Client: The chemical problem here is a greasy patch with a charged rim. The target's helices present phenylalanine, methionine and valine side chains, while lysines and acids sit around them. A binder has to cover the oily part without stranding charges or polar groups against it. The target is a DUF1937 family protein from an archaeon, and the binder is a nanobody. Poses and effects alike come from computational scoring of the interface; no experiment has tested them.

Target sequence: MTTYADKLITEDILDRMEKKWPTIAGQSKSKKSKSKIEYLAIPYMHENKFIMEFRAMVSDVISADLMKQGRLIYAPISACHHIAVKYGLPRDWEFWAAMDEEFIKACGKVLVITLKGWKESTGVTAEIKLAKKYGIPIEYIDPEPYIKL

Starting nanobody: EVQLVESGGGLVQPGGSLRLSCAASGRTSGINLRAWFRQAPGQEREFVAGINLLLGDPLYADSVRGRFTNSRDNSKNTLYLQMNSLRAEDTAVYYCAAIRAPPASPDGPPEILAYWGQGTLVTVSS

This is the structural model for those sequences.
């Protein structure tokens, strides 16, 4: 039997989901479609860990903006950066490659964020190669409209 | 909307110490990254030290690691840079920076904004 507190929390969550956000689920036509997910590739690894923090923030911001437009985004850096920092996981491509390859195989598009350093990025270079290997189209996105430094 | 004011610069001999302060005021909610940069004459601005306020660990450029310590006083919204074992090559104008993420609101613009202080001069000279 559901407690009174559990019922209140459940009802509040459902109300917020129904009323607060543009209908991402309602905008999505992915119920029966394959490969509607777009994989967001961004340069991440850097000697200066403060640059890595900034790059993770850029990943979050661009992902959120695209999601607001109704796009279905998976951003591995946004998903894993805080986990890797908080719990001491490796942050290099070698450690994450197997998981990221599986996501690229399953996605319908790879988005390459052309943030400074993207051409020299081991991760982005590998993600582009995997997209080509699996026949996944690539779109390039200029991050400069998102960054006012 | 955010003002950053550096203080604590001055003239010091090699091997000496200084502590820089960066007080933040105004609409400071949403600032996730704070940092110190410096610029020597004829050089590009370079990163010195920083912190992600959400994750908490201080970050340092290799050139200052072990000599400089980044710290904060949350009650005063102030970032400090303790500079020890100063060298002539540390001579520069030191700037603090704050990087604000866009608000979490669905209606907010998706822009990352940076705020900079006016700078404080540090001169290391005998």

Numbering runs sequentially along each chain, not by an antibody scheme. Take a double mutant in CDR3 first, P106Y + I112Y. What happens?

Consultant: It is predicted to destabilize the complex severely, so the working design stays as it is. In that design, binder P106 packs on target W21. Binder I112 sits among target M57, V58 and V61, and its backbone hydrogen-bonds with the backbones of Y146 and K148. With both tyrosines the model finds no placement it can trust, so no new contacts can be read. Tyrosine's larger, partly polar side chain may suit the oily pocket around I112 badly, but the pair doesn't show which replacement does the harm.

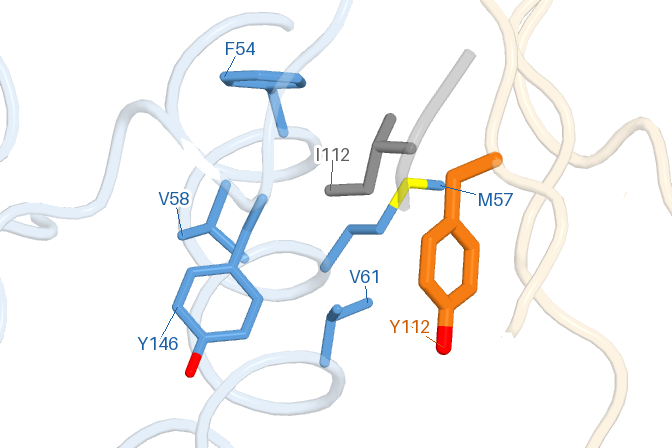
Close-up of I112Y laid onto the earlier design's pose, with the old side chain gray, the new one orange and target residues F54, M57, V58, V61 and Y146 blue. Only one of the repeated predictions is pictured each time, with dashes for its possible hydrogen bonds; a bond that most other predictions lack is treated as absent in the text.

Client: Next to that isoleucine is E111. What does E111D do?

Consultant: It ranks about level with the working design, which is kept. E111 already lies against target K148; D111 stays there and forms a salt bridge with it. Elsewhere, P110 gains V61 but loses Y146, and P102 loses V61. The acid is kept and the contacts roughly trade off, which probably explains the small effect.

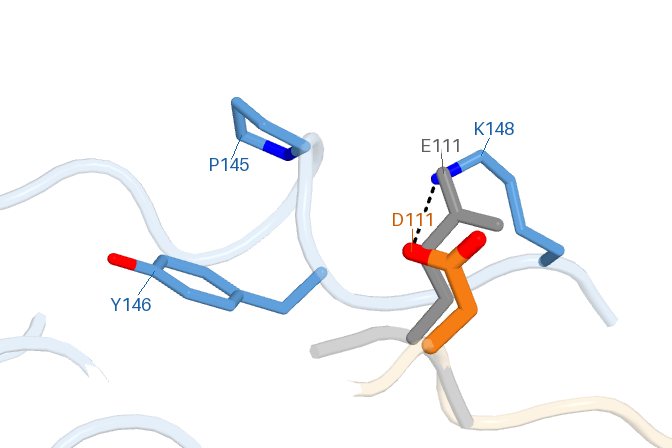
Close-up of E111D beside target residues P145, Y146 and K148.

Client: Back to the oily pocket: how does I112H fare on its own?

Consultant: It is a far poorer predicted binder and is not carried forward. H112 keeps only a marginal contact with target K148, losing M57, V58, V61 and the backbone hydrogen bonds. The whole pose shifts, and binder R65 ends up near target K49, where like charges repel. Histidine is more polar than isoleucine, so it is plausibly a poor match for this greasy surface.

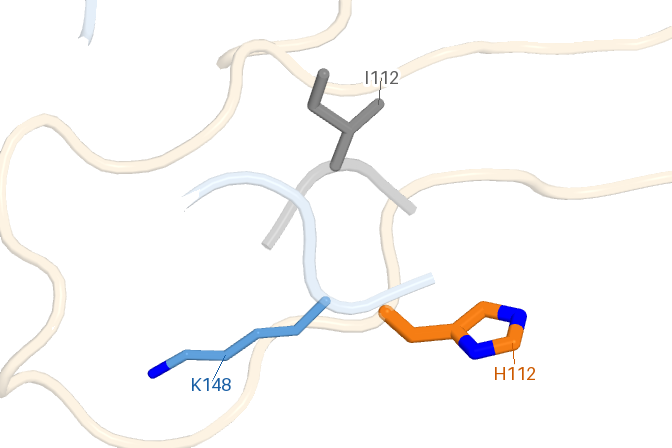
Close-up of I112H, with the old binder laid onto the new pose and target residue K148 drawn.

Client: And a smaller side chain there, together with a CDR2 change: I51L + I112T?

Consultant: This mutant ranks lower, and the working design stands. I51 only grazed target F50, and L51 has no lasting contact. T112 also loses its hold on the target, whereas I112 had both oily packing and backbone hydrogen bonds. Threonine's smaller, more polar side chain is a likely contributor, though the two replacements can't be separated.

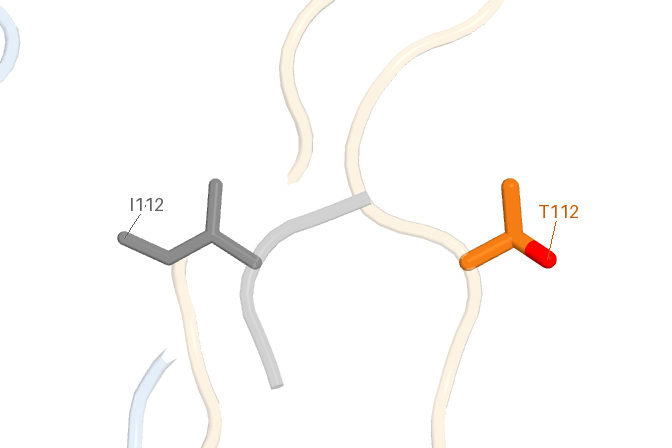
Close-up of I112T, with the old binder laid onto the new pose; no target residue is close enough to be drawn.

Client: Could charge help at the rim? Consider N52R in CDR2 with P102I in CDR3.

Consultant: The pair is predicted to destabilize the complex, so neither replacement is kept. N52 hydrogen-bonds to target E53; R52 exchanges that for a salt bridge with the same residue. Meanwhile I102 no longer reaches V61, which P102 had touched, and S105 loses its backbone hydrogen bond to K68. The new charge pair apparently doesn't make up for the other changes, but which replacement costs more is unresolved.

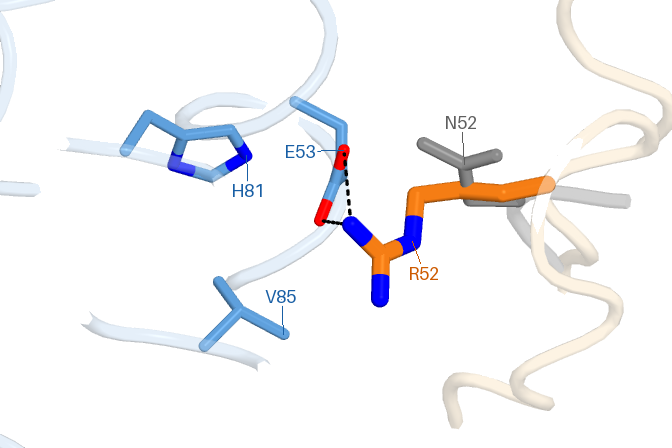
Close-up of N52R, with target residues E53, H81 and V85 drawn.

Client: What about more aromatic surface in CDR2 and a stiffer CDR3, L59F + G108P?

Consultant: Predicted stability is about unchanged, and the working design is retained. L59 packs on target K49 and F50; F59 keeps both and adds E53. G108 had only a slight contact with K68, which P108 loses. The backbone hydrogen bond to K68 passes from S105 to A104, while A114 loses its backbone pairing with K148. Gains and losses may simply offset each other.

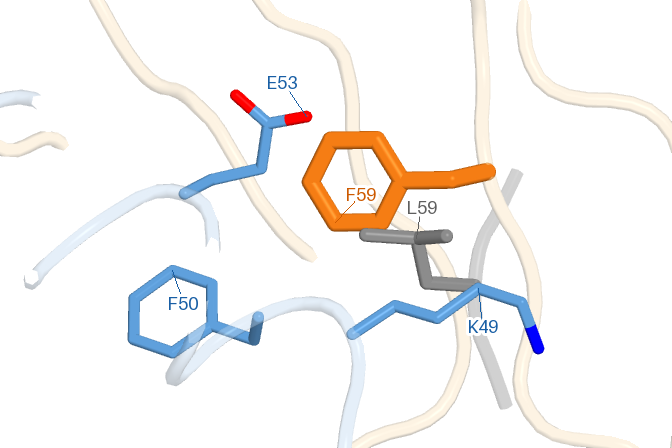
Close-up of L59F against target residues K49, F50 and E53.

Client: In CDR1, how does L33P behave?

Consultant: It ranks far lower, and L33 stays. That leucine lies in the middle of the patch, packing on target F50, E53, F54 and M57. With P33, the model gives no dependable pose, so its contacts can't be described. Proline is smaller and more rigid than leucine, so it probably fills this oily spot less well.

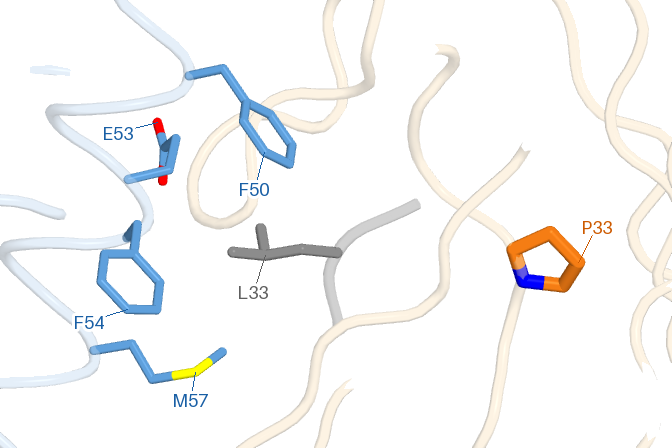
Close-up of L33P laid onto the earlier design's pose, with target residues F50, E53, F54 and M57.

Client: Position 112 again, now with an oily ring: N52S + I112F?

Consultant: The complex is predicted to be strongly destabilized, and the working design doesn't change. The starting contacts are N52 with E53, and I112 with M57, V58, V61 and the backbones of Y146 and K148. The mutant's placement is too uncertain to say what replaces them. Phenylalanine is oily enough, so its bulk may be the difficulty, but N52S could share the blame.

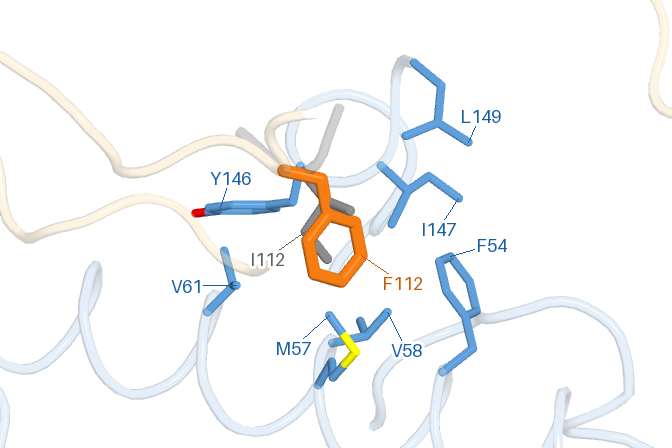
Close-up of I112F, with target residues F54, M57, V58, V61, Y146, I147 and L149.

Client: And a ring at the other end of CDR3, I99Y?

Consultant: I99Y is a better predicted binder and becomes the working design. I99 packed on target F50 and M57. Y99 keeps F50 and adds F54 and L149, though its own contact with M57 goes, as does N32's. As the only replacement, it earns the credit. A broad aromatic side chain probably suits a surface lined with phenylalanines.

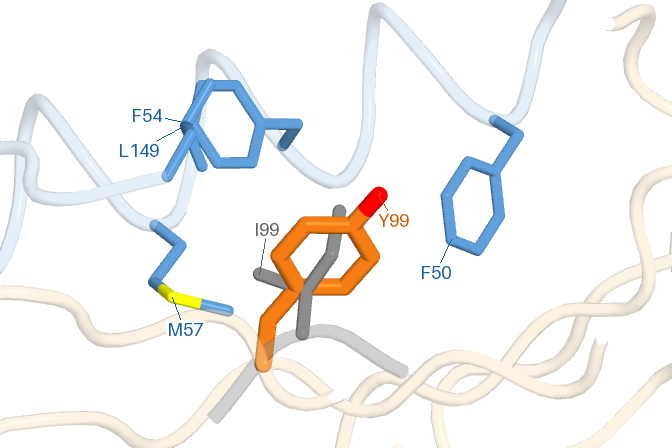
Close-up of I99Y among target residues F50, F54, M57 and L149.

Client: With Y99 in place, does a flexible oily side chain work at 112, as in I112M?

Consultant: No, this mutant ranks lower, and I112 remains. M112 keeps M57, V58, V61 and the backbone hydrogen bonds, and even adds F54. Around it, L33 loses F54 and P110 loses Y146, while A101 gains M57. These contacts don't clearly account for the drop.

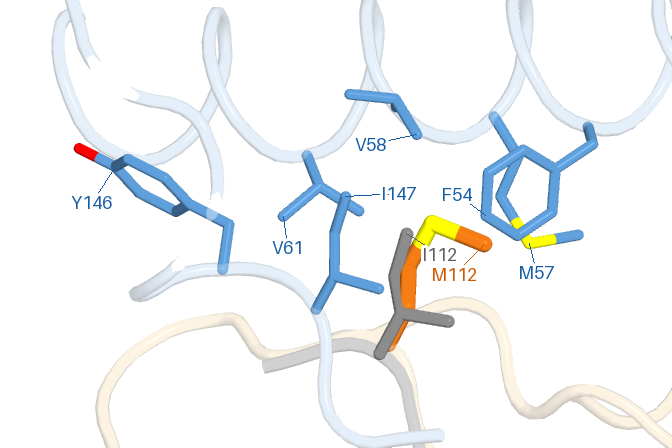
Close-up of I112M, with target residues F54, M57, V58, V61, Y146 and I147.

Client: What do two mild CDR3 changes do together, G108S + L113I?

Consultant: They are predicted to stabilize the complex, and both join the working design. S108 comes close to target K68, where G108 had no lasting contact. I113 packs on K148 just as L113 did. The contacts barely differ, so they explain little of the gain, and the credit can't be divided.

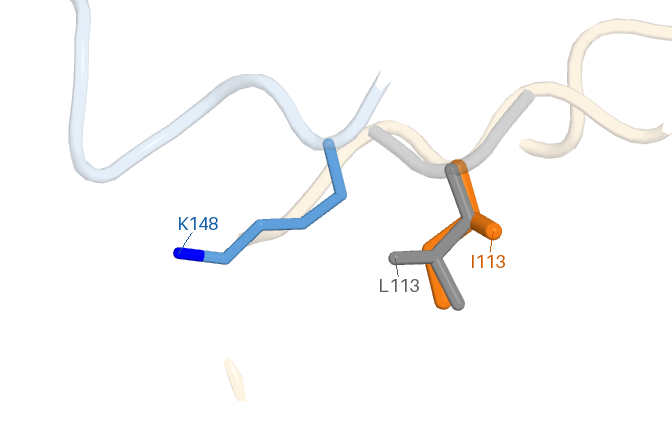
Close-up of L113I beside target residue K148.

Client: Now remove two charged side chains at once: R34M in CDR1 and E111I in CDR3?

Consultant: This mutant ranks higher, and both replacements are carried forward. Residue 34 only brushes target F50 before and after. E111 packed on K148; I111 keeps that contact and adds Y146. Extra oily contact with Y146 may help, but R34M came along too, so neither can be credited alone.

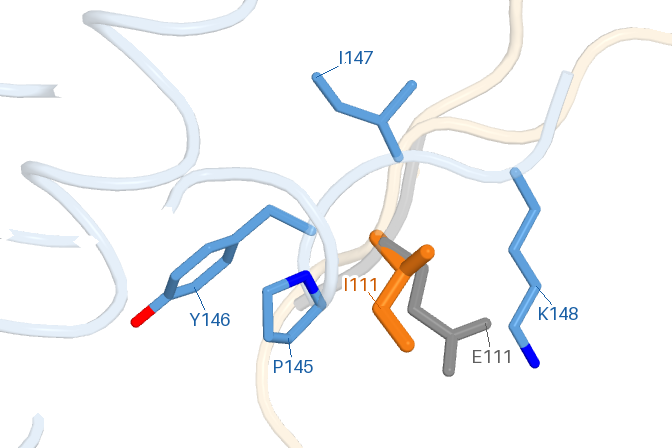
Close-up of E111I, with target residues P145, Y146, I147 and K148.

Client: How does A101V + A114Q, also in CDR3, compare?

Consultant: It is predicted to bind about as well as the working design, which is kept. A101 grazed target M57 and V61, and V101 packs on them properly. Q114 preserves A114's packing on L149 and its backbone hydrogen bond with K148. Y99, however, loses L149, which may cancel the gain at 101.

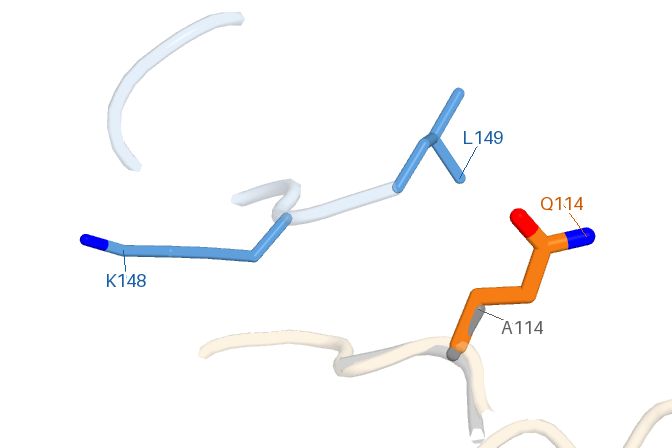
Close-up of A114Q, made together with A101V, near target residues K148 and L149.

Client: Pair the same A114Q with a CDR1 change, S29D. Any different?

Consultant: The prediction is again essentially level, and neither replacement is adopted. Residue 29 has no lasting target contact as serine or aspartate, so a small effect is unsurprising. Q114 holds K148 and L149 as A114 did, while Y99 once more loses L149.

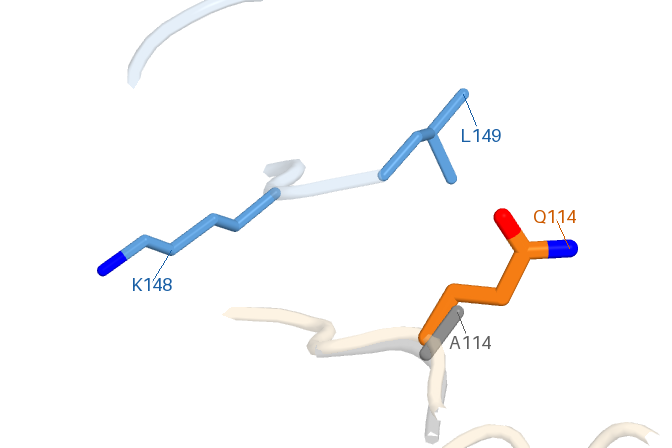
Close-up of A114Q, made together with S29D, near target residues K148 and L149.

Client: In CDR2, what does D57T change?

Consultant: Almost nothing: predicted stability holds steady, and D57 stays. Both D57 and T57 merely skim target V85. Losing a charge probably matters little where contact is so slight.

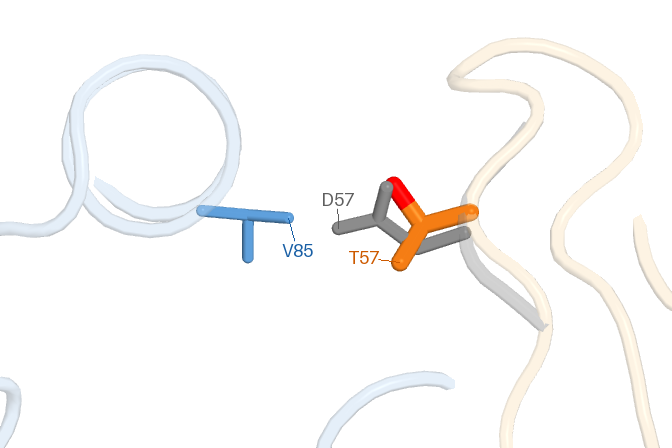
Close-up of D57T beside target residue V85.

Client: And placing positive charge toward the patch, L33K + G50K?

Consultant: That is a far poorer predicted binder, and the working design is unchanged. L33 packs on target F50, E53, F54 and M57, while binder G50 just touches target F50. With two lysines, no reliable pose emerges. Charged side chains are probably costly against so much oily surface, although the pair leaves their shares unknown.

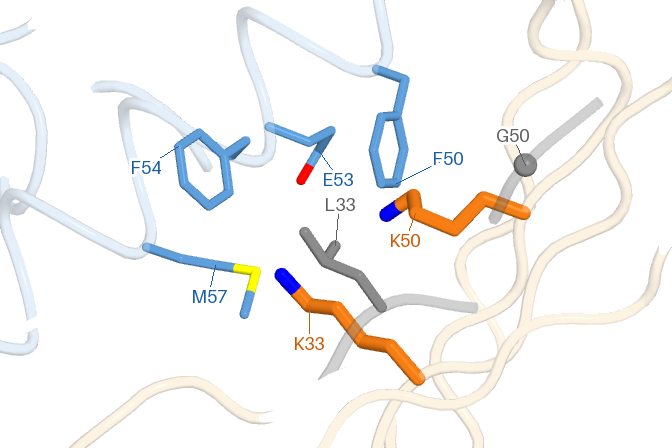
Close-up of L33K and G50K, with target residues F50, E53, F54 and M57.

Client: So which design leads overall?

Consultant: The R34M + E111I mutant, which also carries I99Y, G108S and L113I. It ranks far above the starting nanobody, and its modelled interface is confident.

Final nanobody: EVQLVESGGGLVQPGGSLRLSCAASGRTSGINLMAWFRQAPGQEREFVAGINLLLGDPLYADSVRGRFTNSRDNSKNTLYLQMNSLRAEDTAVYYCAAYRAPPASPDSPPIIIAYWGQGTLVTVSS

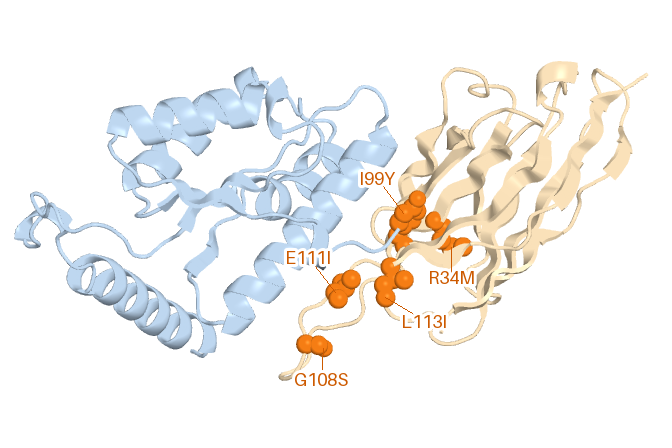
The whole final complex, target pale blue and binder pale orange, with side chains that differ from the start as orange spheres.

Client: What does this target want from a binder?

Consultant: The predictions favor oily side chains over the helical patch of F50, F54, M57, V58 and V61. Binder position 112 is the most demanding: isoleucine outranks every mutant tried there. Histidine and methionine fail alone; tyrosine, phenylalanine and threonine fail alongside other replacements. Being oily is therefore not enough. Position 33 favors leucine: proline alone is far worse, and lysine fails in a pair.

At 99, tyrosine is the clearest gain, since it was tested alone. Isoleucine at 111 looks promising over Y146 and K148, but its benefit is tied to R34M, just as S108 and I113 share theirs. N52, which hydrogen-bonds to E53, is worth keeping, though both of its replacements were tested in pairs.

Positions 57 and, in pairs, 59 and 114 seem more tolerant. What the predictions advise against is polar or charged side chains facing the oily center, and large rings at 112.